Client: How does a small protein cover greasy side chains on a helical surface without stranding the charged groups among them? My target is a TIGR02444 family protein from Psychrosphaera.

Target sequence: MNIITLSAFWQFSLTLYKNDLVQSTLLTWQNDVNANVNLVLLCAMLNQKKIALTQSQIMTLHKKVSDFSNQYTKPLRALRHRYKEDMDSIEGYPAIRQKLLDAELIFEQQEQSLLLAILTQLLAEQTEHMPPEFHDNLNLYQNGLTKTKSSAIDFNIGHMVKLTDLNQYLV

Starting 78-residue minibinder: DLDLALALLLADQIFQARVLALRRDGVDDPDSPSGVEIFKHAAAEVLRARGEPTDYSLDEYAELFRRFRRAFLGEDDQ

A model of the two together, with the target as the first chain:
Amino acid sequence: MNIITLSAFWQFSLTLYKNDLVQSTLLTWQNDVNANVNLVLLCAMLNQKKIALTQSQIMTLHKKVSDFSNQYTKPLRALRHRYKEDMDSIEGYPAIRQKLLDAELIFEQQEQSLLLAILTQLLAEQTEHMPPEFHDNLNLYQNGLTKTKSSAIDFNIGHMVKLTDLNQYLV
Amino acid sequence: DLDLALALLLADQIFQARVLALRRDGVDDPDSPSGVEIFKHAAAEVLRARGEPTDYSLDEYAELFRRFRRAFLGEDDQ
Repeated sequence: MNIITLSAFWQFSLTLYKNDLVQSTLLTWQNDVNANVNLVLLCAMLNQKKIALTQSQIMTLHKKVSDFSNQYTKPLRALRHRYKEDMDSIEGYPAIRQKLLDAELIFEQQEQSLLLAILTQLLAEQTEHMPPEFHDNLNLYQNGLTKTKSSAIDFNIGHMVKLTDLNQYLV
Repeated sequence: DLDLALALLLADQIFQARVLALRRDGVDDPDSPSGVEIFKHAAAEVLRARGEPTDYSLDEYAELFRRFRRAFLGEDDQ
């Protein structure tokens, strides 16, 4: 059963991302803990819909989307940044820059499409009726990302805005 | 006239996604295109794909941007 369409997921993402505190939280978790922003947004959307995943399911999503992002999305973003550094020496810079930005945005949508495909498969493979105890998917992802036990990582997380704080911005 | 409104809705979706991506980078670059320039590029792409004129001035694109947002998003025209 397809519970979430790509269009709905993309629109939810754009709406939530307009909030400056959401943007800064997502950027911090992406850069400091290697969170995938699209997966954070999916976890938020699933919380809004009261659909709970297990930590194992969330980390499966993380691995799969991170492999795609590391291979395609991040290298393309890095290329766009590199291209900007040379803009004064490049005739036609604005046109190619827009193409690179558009391609990056398409890869972000592909990440969301990949996540939805895997989510559908994971939900179809659930054969047991679990009691309807809602587990906060943002909390589970946050915990899965931070289970590395270095003291420096623990200190940084203690100063970061929690992913679960994003629940405040859900309608 | 309805077809133009639908084209501008698509252009706004492209514009918002481009603005979000730029803000996600955390770059406040004084050489970056303004919001009107970003909208111009998005609108020109949609209009060109529909076979419509794209040779409006930047001021004309700015007015299209303001009129569209007022008409369809309920934003102030100030």

Consultant: It has to match both shape and charge. All structures and binding effects here are inferred by computation, not observed.

Client: Each trial builds on the best so far, the working design. What about A17I with A21Q?

Consultant: The pair underperforms in silico. Both replacements enlarge alanines in binder helix 2, but neither the start nor the variant has a reliable placement, so contacts offer no explanation.

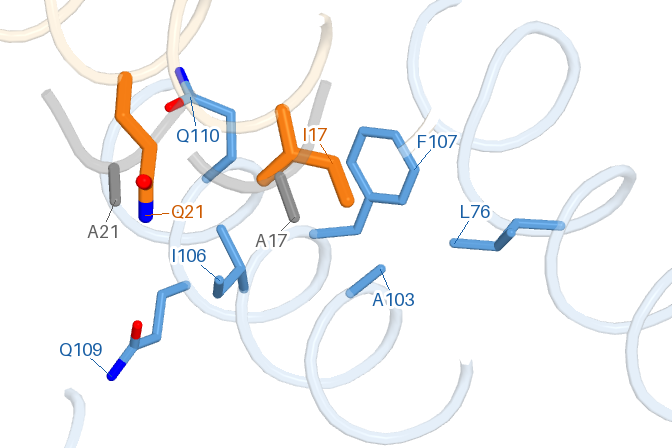
A17I and A21Q near target I106, F107 and Q110, overlaid on the new pose, with old side chains gray, new ones orange and target residues blue. These views use one predicted model apiece and draw its polar contacts as dashes; the description keeps to bonds found in a majority of the models.

Client: And D29G with D31E, in a binder loop?

Consultant: The calculation disfavors them. One removes a charge and the other lengthens an acid, and the binding mode stays uncertain.

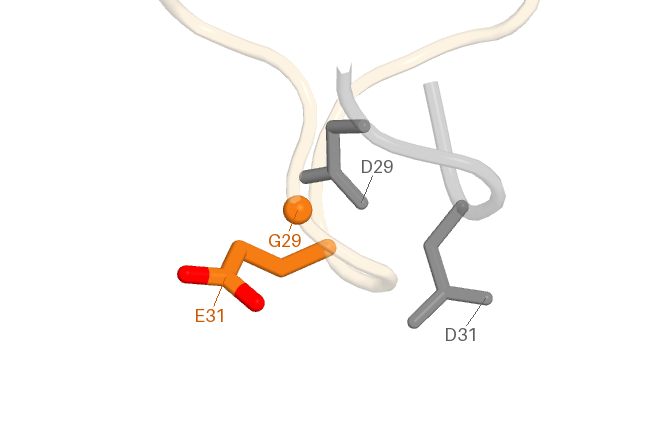
D29G and D31E, with no target residue close enough to draw.

Client: R24K in helix 2, with P33I in helix 3?

Consultant: This is expected to be a weaker binder. It still lacks a dependable pose, so the starting design stays.

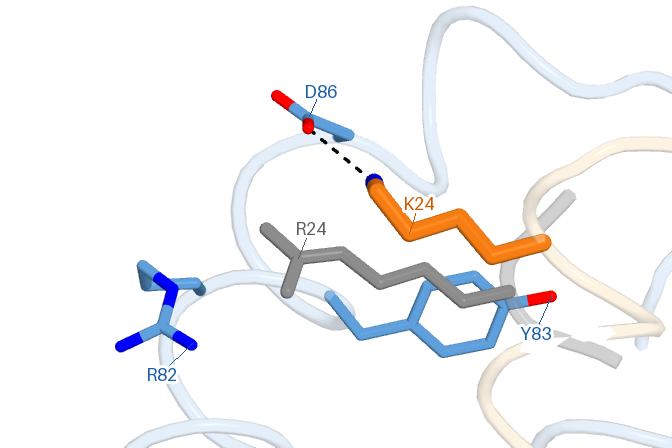
R24K near target R82, Y83 and D86, overlaid on the new pose.

Client: What does F72Y do in helix 4?

Consultant: It is predicted to stabilize the complex greatly and becomes the working design. A confident pose appears, with binder Y72 against target K18. Tyrosine's added hydroxyl may suit a lysine's surroundings, though this contact hardly explains so large a gain.

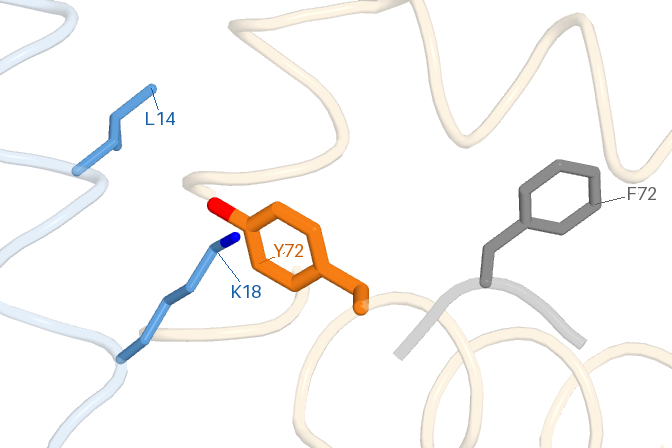
F72Y beside target L14 and K18, overlaid on the new pose.

Client: How about A17R with H41A?

Consultant: They are predicted to be severely damaging, and the pose becomes unreliable. Binder A17 normally rests on target L105, and binder H41, in helix 3, on target P94 and A95. Either a bulky charge beside leucine or the loss of histidine's packing could be responsible.

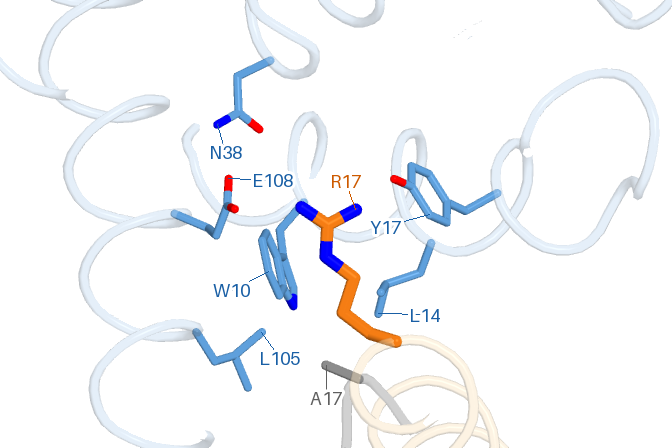
A17R among target W10, L14, Y17 and L105.

Client: R23E with D25N, both in helix 2?

Consultant: The calculation strongly disfavors them and finds no trustworthy pose. In the working design, binder R23 pairs with target D20 and hydrogen-bonds to the backbone of target Y17 and K18. Binder D25 forms salt bridges with target R80 and R97. Reversing one charge and erasing the other probably undoes that complementarity.

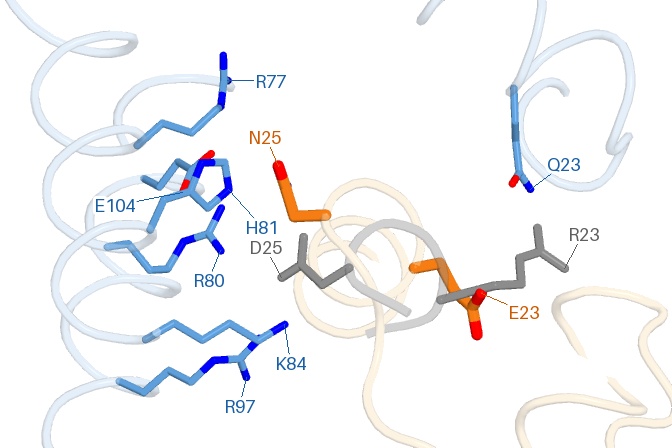
R23E and D25N with target Q23, R80, K84 and R97.

Client: What happens with A21L and E45R?

Consultant: They underperform badly in silico, leaving the placement uncertain. Binder A21 lies against target L101, where leucine may not fit. Binder E45, in helix 3, hydrogen-bonds to target Q98 but sits near the like-charged target D102. Arginine looks attractive there, yet the pair shows no benefit.

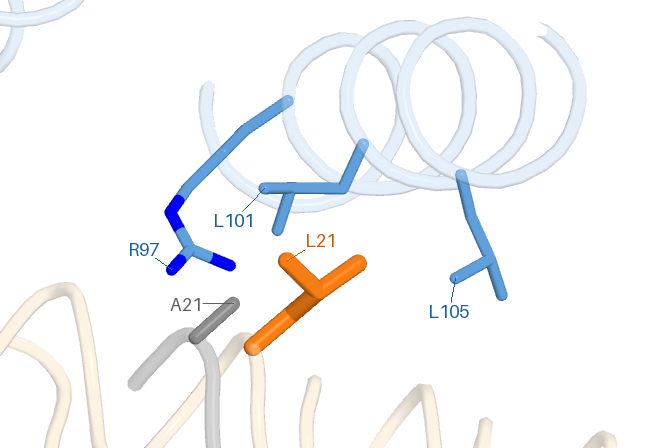
A21L facing target R97, L101 and L105.

Client: Q16L in helix 2, with H41Q?

Consultant: I expect a weaker binder from this pair. Binder L16 packs against target L14, which the glutamine only grazes, and binder Q41 adds target Q98 to histidine's contacts. However, binder Q13 loses its hydrogen bond to target Q11, and binder R23 its bonds to the target backbone. Those losses may outweigh the added packing.

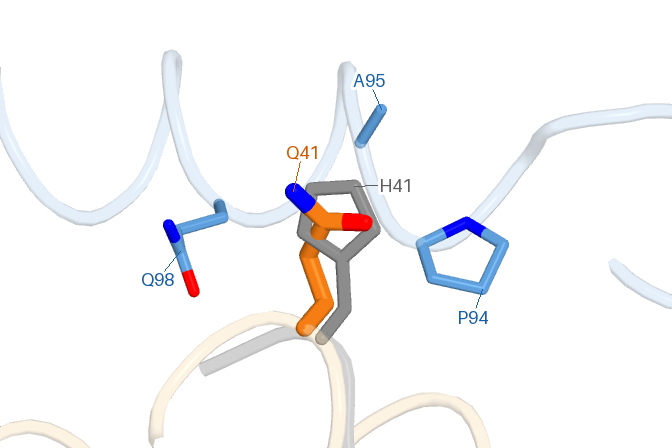
H41Q beside target P94, A95 and Q98.

Client: And S34Q alone, in helix 3?

Consultant: It is predicted to destabilize the complex sharply, with no convincing pose left. Binder S34 has no persistent target contact, so the interface doesn't explain this.

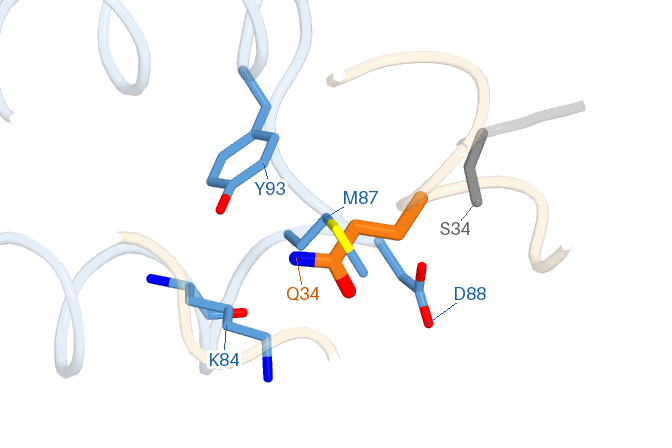
S34Q laid onto the earlier pose, near target K84, M87, D88 and Y93.

Client: What about R23T with D25Q?

Consultant: These are predicted to be very damaging, and the pose is lost. Neutral side chains cannot make the salt bridges to target D20, R80 and R97. The charges probably matter, although I can't separate their contributions.

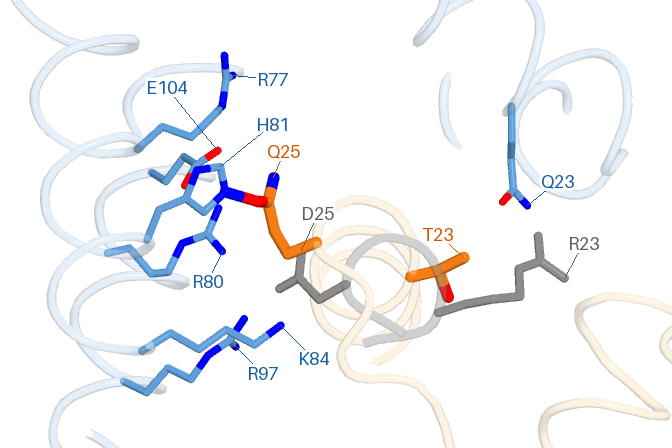
R23T and D25Q with target Q23, R80, K84 and R97.

Client: I14M, in helix 2?

Consultant: The calculation heavily disfavors it and can no longer place the binder reliably. Binder I14 only brushes target D102, L105 and Q109, which leaves the size of the setback unexplained.

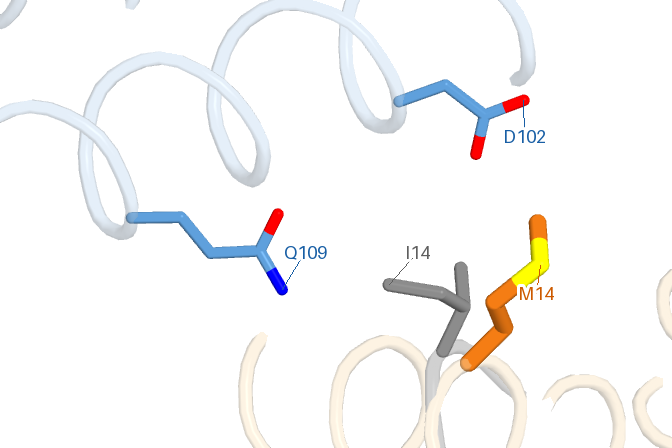
I14M near target D102 and Q109.

Client: How do H41V and E45D fare?

Consultant: They outperform the working design in silico and are carried forward. Binder V41 packs on target P94 and Q98, giving up target A95. Binder D45 loses the hydrogen bond to target Q98 and remains near target D102. Elsewhere, binder L20 gains packing on target K18, and binder Y72 a backbone hydrogen bond to it. Shorter side chains may let the binder seat better.

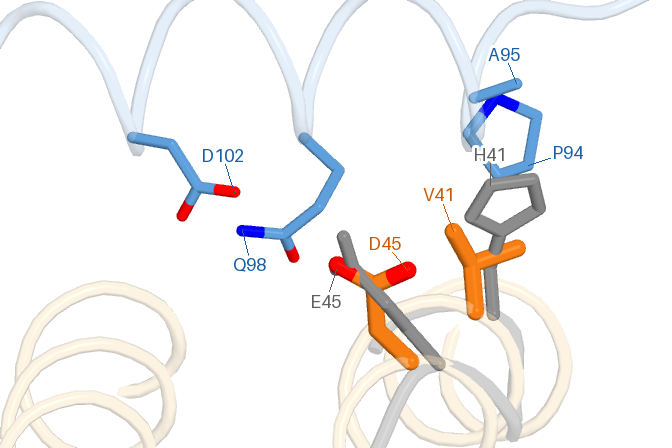
H41V and E45D beside target P94, A95, Q98 and D102.

Client: And I14M combined with V27L?

Consultant: Together they are predicted to be advantageous, and both stay. Binder M14 now packs on target L105. In the binder loop, L27 keeps valine's contact with target K84 and reaches target M87 and R97, whose long side chains offer greasy surface. That may offset binder R23 losing its bond to target Y17. Since I14M alone underperforms earlier, its effect may depend on the other replacements, or leucine may carry it.

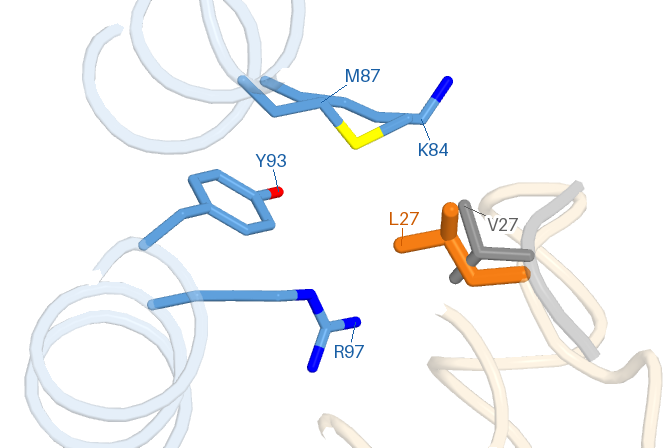
V27L among target K84, M87, Y93 and R97.

Client: Q13P with L22Q, both in helix 2?

Consultant: The calculation favors this pair, which joins the working design. Binder P13 only skims target W10, Q11 and L14, giving up glutamine's packing and its hydrogen bond to target Q11. Binder position 22 scarcely meets target R97 either way. Binder A17 gains packing on target W10, but other packing disappears, so the contacts don't clearly explain the gain.

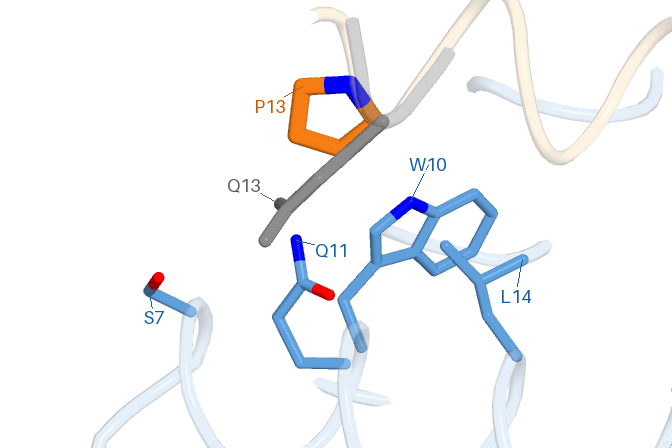
Q13P near target S7, W10, Q11 and L14.

Client: What about A17L with L20R?

Consultant: This is expected to be a much weaker binder. Binder L17 adds target L14 to its contacts. Binder R20 gives up leucine's packing on target L14 but gains a salt bridge to target D20 and hydrogen bonds to target Y17, K18 and Q23. Meanwhile, binder Q16 leaves target L14, binder R24 stops packing on target Q23, and binder Y72 loses its backbone bond to target K18. The added bulk may displace neighboring contacts.

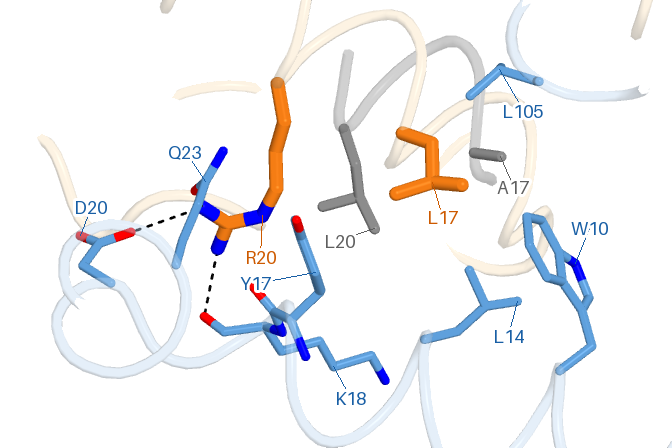
A17L and L20R with target W10, L14, Y17, K18, D20, Q23 and L105.

Client: Which design comes out best overall?

Consultant: The one carrying F72Y, H41V, E45D, I14M, V27L, Q13P and L22Q. It far outperforms the start in silico and has a confidently predicted interface.

Final sequence: DLDLALALLLADPMFQARVLAQRRDGLDDPDSPSGVEIFKVAAADVLRARGEPTDYSLDEYAELFRRFRRAYLGEDDQ

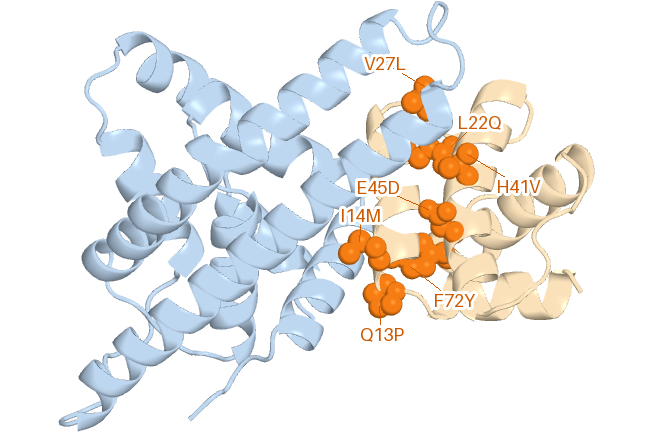
The final complex, with the target pale blue, the binder pale orange and changed side chains as orange spheres.

Client: So what does this target want?

Consultant: The predictions favor a binder helix 2 with small residues, A17 and A21, against target W10, L105 and L101, and nonpolar M14 and L20 on target L105 and L14. Around that patch they favor opposite charges: binder R18 with target D102, binder R23 with target D20, and binder D25 with target R80 and R97. Tyrosine at binder position 72, against target K18, is the clearest single gain. Binder L27 covers target K84, M87 and R97, while binder I38 and V41 cover target P94.

The predictions argue against glutamine at binder position 34, removing the charges at 23 and 25, and enlarging 17 or 21, though only the first is tested alone. They also warn against adding contacts at the expense of those already in place.